# A minibinder on the strand face of a bacterial UPF0235 protein

The binder covers a surface of the bacterial UPF0235 protein GWN00_26700 built mostly from strands. Alanine, valine, isoleucine and methionine lie among polar side chains, bordered by loops and a charged stretch of helix.

Target sequence: MQKFKITNAEGGAAFQVMVTPNANTNQLIGKENDVVQIDLKVVSNHAAIDRALVAFLAEKLGLSLEKIAITAGKSVEKRVVIVMGITPEEVEERLFR

Starting 63-residue minibinder: RVSLRSLARTLFRYYPDLRPRFEELRAIEGSSEEDEERVAYEALSEFFSPESVESLRRLARAQ

Every verdict on binding here, like every structure, comes from computation rather than measurement. Each variant mutates the working design, meaning the best binder so far, and is compared with it.

## Helix 1 and helix 4

The first variant is T10->I/R13->K/Y15->F/L59->T. Binder T10 touches target F4, R13 hydrogen-bonds to target Q2, Y15 bonds to target T71, and L59 rests on target K67, I68, A69, I82 and M84. My read is a probable large loss in affinity. The model cannot place the binder reliably. Losing the tyrosine hydroxyl or the leucine's bulk could matter, but neither is isolated.

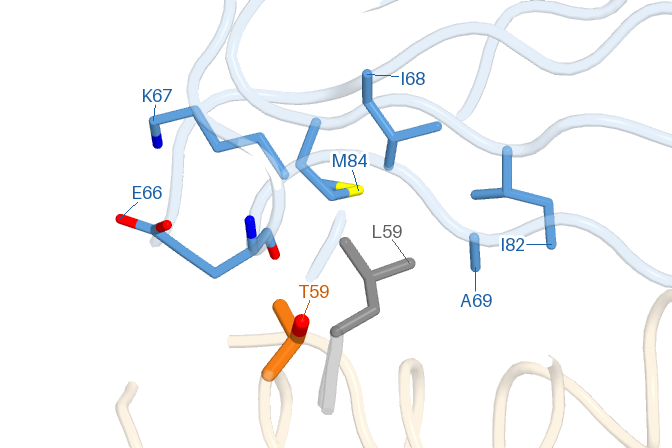
L59->T laid onto the earlier pose, with the old side chain gray, the new one orange, and target residues including A69, I82 and M84 blue. These views use one predicted model apiece and draw its polar contacts as dashes; the text follows the consensus of the predictions, so the two can differ.

Y14->I replaces a helix 1 tyrosine that hydrogen-bonds to the target's A14 backbone and lies against its Q16 and V80. The predicted call is no real change in binding. Isoleucine touches target F4, A14, Q16 and V80, so nonpolar contact may offset the lost bond. The working design keeps tyrosine.

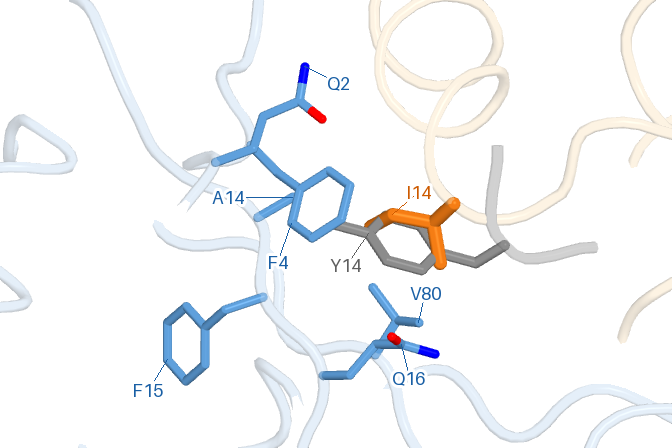
Y14->I beside target F4, A14, Q16 and V80.

In V2->S/F48->Y/E51->P/A62->L, the original V2 touches target I6, F48 covers target T71 to G73, A62 meets target E66, and E51 has no lasting partner. With these in place, the binder is predicted to fall far short of the working design. Its position becomes uncertain. Proline may disturb helix 4, though any of the mutations could contribute.

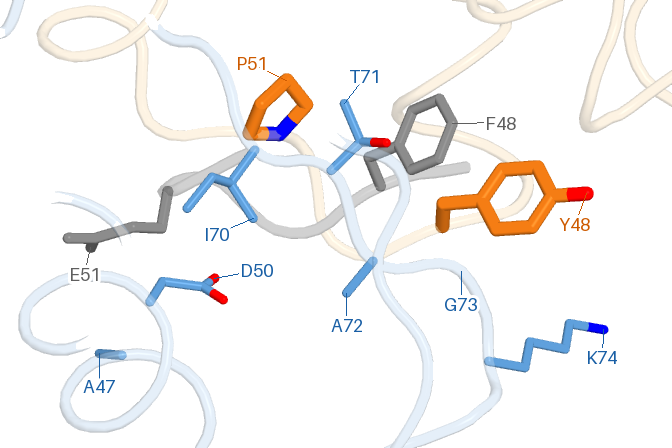
F48->Y/E51->P laid onto the earlier pose, near target T71, A72 and G73.

L59->K changes only the helix 4 leucine seated against target A69, I82 and M84. Modeling suggests that the binder loses much of its affinity. No dependable arrangement emerges, probably because this largely nonpolar patch cannot compensate for burying a charge.

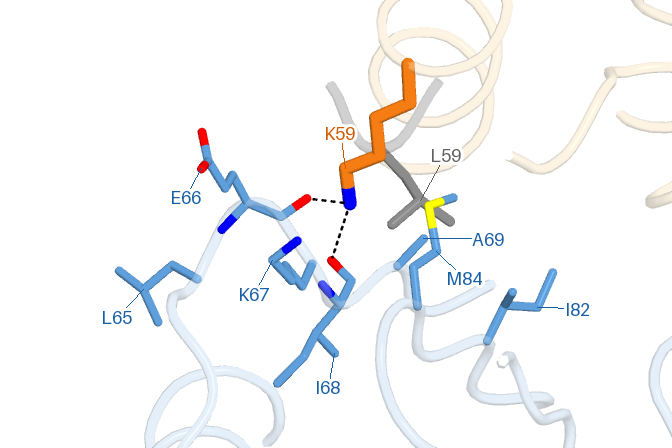
L59->K among target K67, A69, I82 and M84.

## The loop after helix 1, with helix 4

Y15->R removes a loop tyrosine that hydrogen-bonds to the side chain and backbone of target T71 while covering target G73 and V80. If it were made, binding would probably be compromised. Arginine finds no stable partner, binder F48 loses target A72 and G73, and binder L59 loses target I68. The tyrosine may therefore help seat other interface residues.

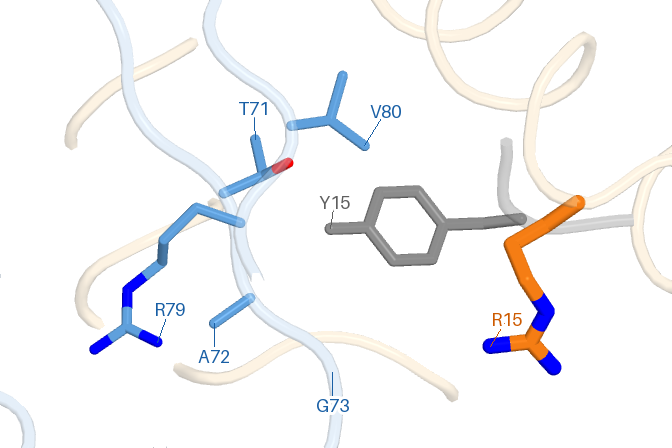
Y15->R near target T71, G73 and V80.

Y15->F/E51->A/R58->I/L59->I alters the same tyrosine and the leucine over target I82 and M84, plus helix 4 residues without regular contacts. We'd expect binding to be far weaker than the working design's. The complex is too uncertain to read. Phenylalanine lacks the hydroxyl and isoleucine branches closer to the backbone than leucine, but their effects cannot be separated.

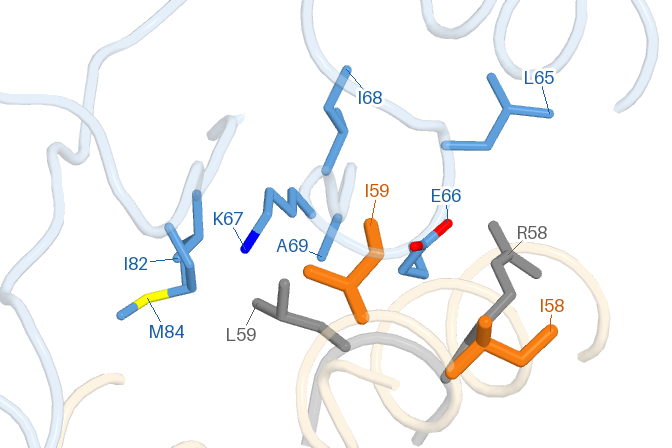
L59->I/R58->I laid onto the earlier pose, near target E66, A69, I82 and M84.

## The N-terminus and helix 1

R1->T shortens the binder's first residue, which only grazes target I6 and T7. My read is that it probably makes no real difference. Threonine holds no contact, consistent with a terminus that contributes little, and the starting sequence remains the working design.

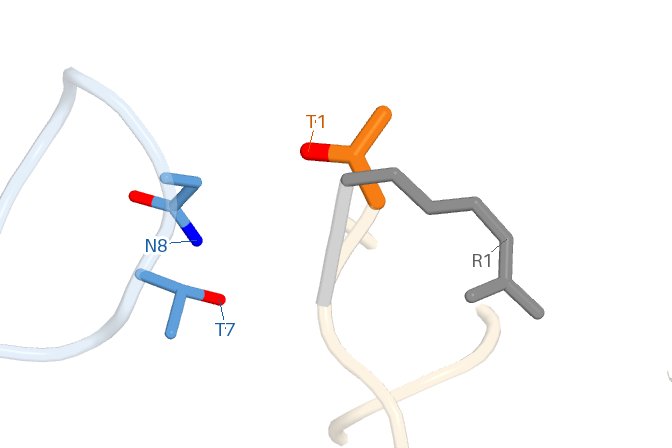
R1->T near target T7 and N8.

R13->P replaces the helix 1 arginine that hydrogen-bonds to target Q2. The predicted call is enhanced binding. Proline makes no persistent contact, and binder L11 loses its touch on target T71, so the contacts do not explain the gain. A stiffer backbone near the helix end is one possibility. R13->P enters the working design.

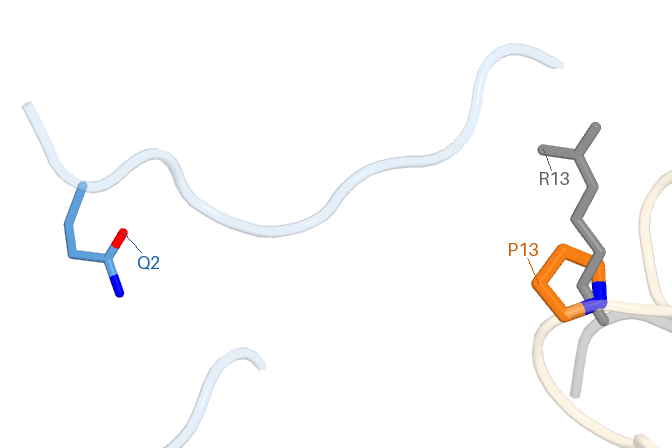
R13->P near target Q2.

Y14->F removes the hydroxyl from a tyrosine that now bonds to target T7 and the target's A14 backbone, besides touching its Q16 and V80. With it in place, the modelled binder appears to match the working design. Phenylalanine lies against target K5, T7, A14, F15, Q16 and V80, again suggesting that broader packing can replace these bonds. It is not carried forward.

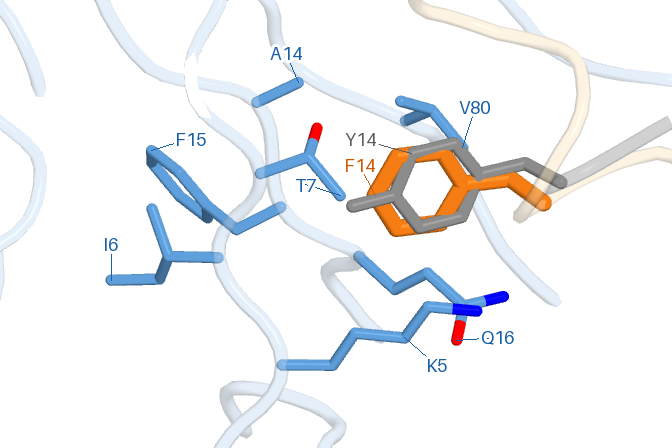
Y14->F beside target T7, A14, Q16 and V80.

## Helix 4 and the chain ends

A62->K lengthens the small helix 4 residue resting on target E66. Modeling suggests that the binder loses affinity. Lysine forms no steady salt bridge with that glutamate, nor any other lasting contact, and binder Q63 loses a hydrogen bond to target K67. Alanine may simply let the helix end sit closer.

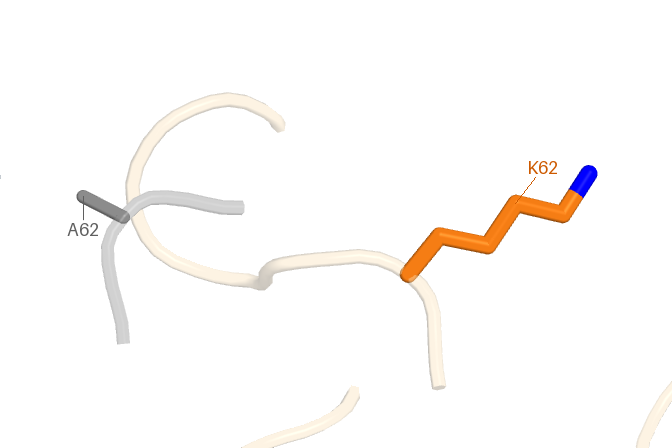
A62->K, with the old binder laid onto the new pose.

Next comes V2->I/S52->D/S55->Y/A62->G. Binder V2 brushes target E10 and M84, S52 and S55 bond to the target backbone at A72 and I70 respectively, and A62 touches target E66. If these were made, binding would probably be severely compromised. The binder has no trustworthy placement. Charge or bulk may fit poorly against the target backbone, and glycine may loosen the helix.

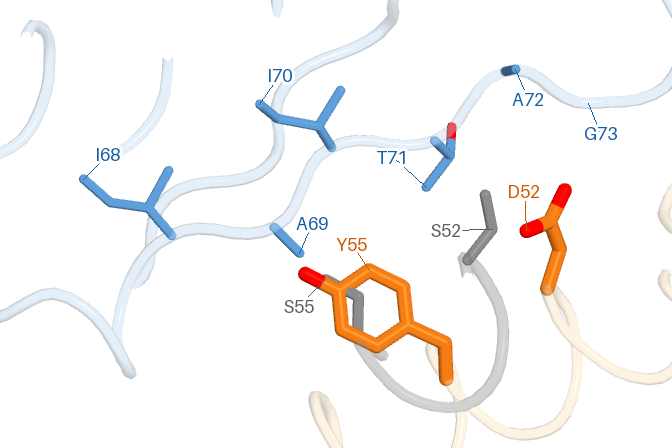
S55->Y/S52->D near target I70, T71 and A72.

S3->T adds a methyl group to a binder loop residue with no regular target partner. We'd expect binding on par with the working design's. Threonine is equally unengaged, which likely explains the indifference, and the variant is set aside.

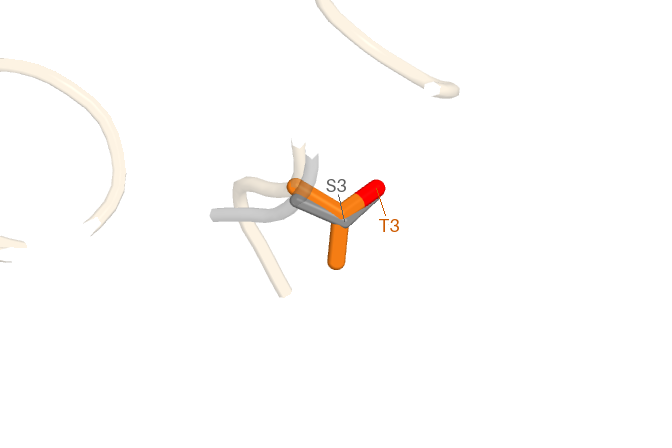
S3->T, with no target residue close enough to draw.

In R1->H/V2->T/S3->T/S52->A, the original R1 and S3 hold no contacts, V2 skims target E10 and M84, and S52 touches target T71 and bonds to the target's A72 backbone. My read is a probable gain in affinity. Binder T2 now rests on target M84, A52 just reaches target I70, and H1 and T3 stay free.

Hydrogen bonds also shift elsewhere. Binder S6 gains one to target E10, Y14 to the target's T7 backbone, and Y15 to its T71 backbone, while binder S55 and Q63 lose theirs to target I70 and K67. The binder may settle in a way that favors helix 1, though no single mutation can take the credit. The whole set joins the working design.

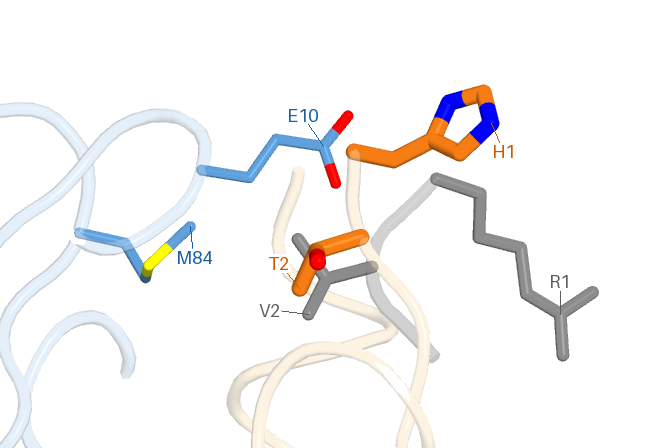
V2->T/R1->H near target E10 and M84.

## The tyrosine pair and the helices

S6->R/Y14->M/Y15->R/R58->H replaces the serine bonded to target E10, both tyrosines over target V80, and an arginine that grazes target E66. The predicted call is sharply reduced binding. The model settles on no credible complex. Y15->R was unfavorable alone and plausibly contributes, but the others' share is unknown.

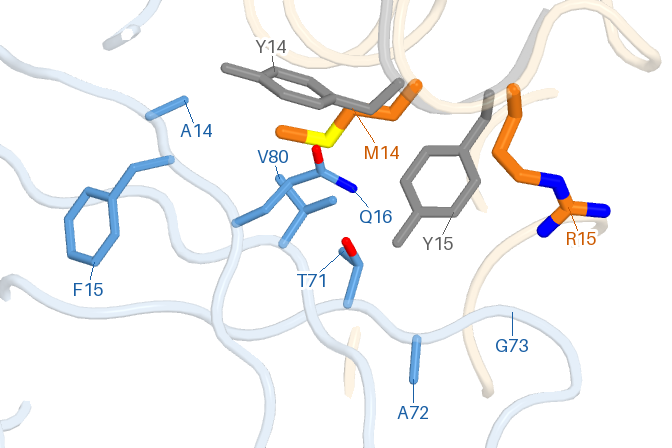
Y14->M/Y15->R laid onto the earlier pose, near target A14, Q16, T71 and V80.

In Y14->Q/L56->N/L59->A/Q63->N, the original Y14 spans target T7, A14, Q16 and V80, L56 covers target A69 and T71, and L59 and Q63 share target M84. With these in place, the binder is predicted to underperform the working design by a wide margin. New contacts cannot be assigned with confidence. Stripping large nonpolar surfaces from both helices is a likely cause.

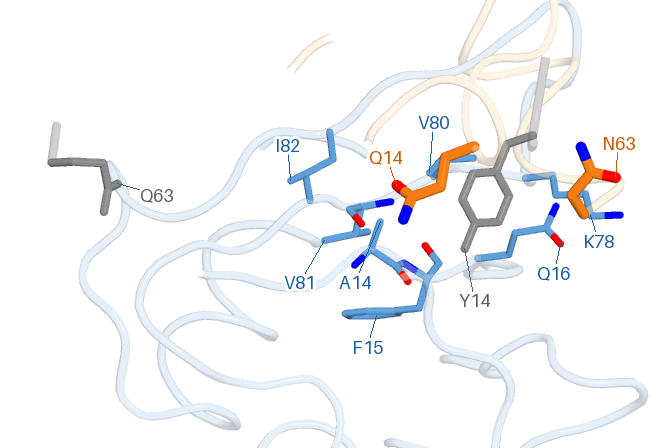
Y14->Q/Q63->N laid onto the earlier pose, with target A14, Q16, V80 and I82.

E33->P changes a helix 3 glutamate with no sustained target contact. Modeling suggests that the binder retains its affinity. Proline also stays clear of the target, and although binder Y14 loses its bond to the target's T7 backbone, that seems to cost little. The mutation is not adopted.

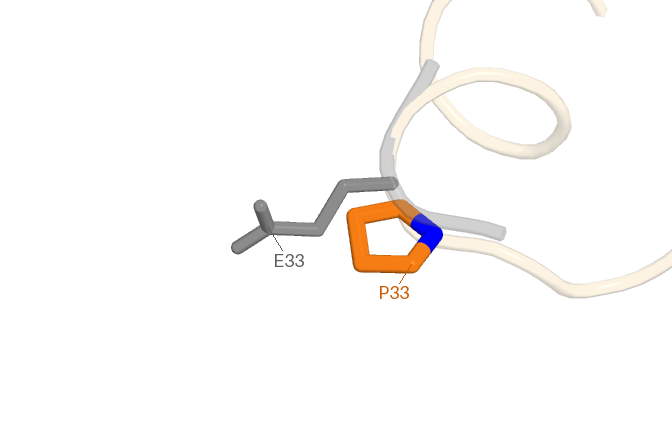
E33->P, with no target residue close enough to draw.

## The whole interface

The best design carries R1->H/V2->T/S3->T/R13->P/S52->A. It is predicted to bind far better than the start, with a confidently modelled interface.

Final sequence: HTTLRSLARTLFPYYPDLRPRFEELRAIEGSSEEDEERVAYEALSEFFSPEAVESLRRLARAQ

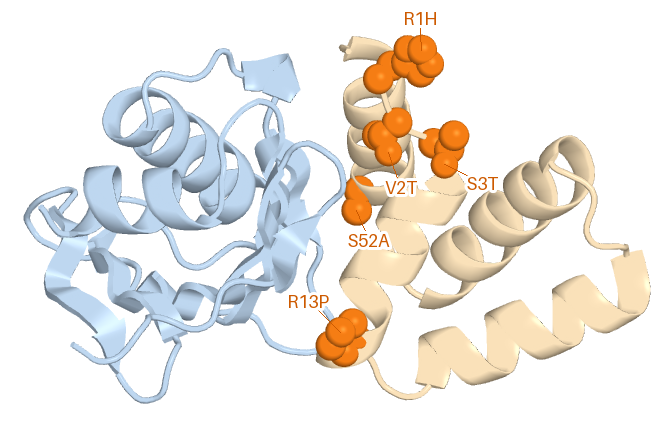
The final complex, with the target pale blue, the binder pale orange, and side chains that differ from the start as orange spheres.

The predictions favor nonpolar cover for the target's strands: binder L7 and L11 on target I82, L56 on target A69 and T71, and L59 across target A69, I82 and M84. They favor tyrosine at binder position 15, bonding to target T71, which binder F48 also covers. Binder position 14 accepts tyrosine, phenylalanine or isoleucine, suggesting that hydrophobic bulk over target V80 matters more there than a hydroxyl.

Around this core, the models prefer proline at binder position 13, alanine at 62, and alanine at 52 together with the revised N-terminus. They argue against long, positively charged side chains at binder positions 15, 59 and 62, even where a nearby target glutamate seems to invite one.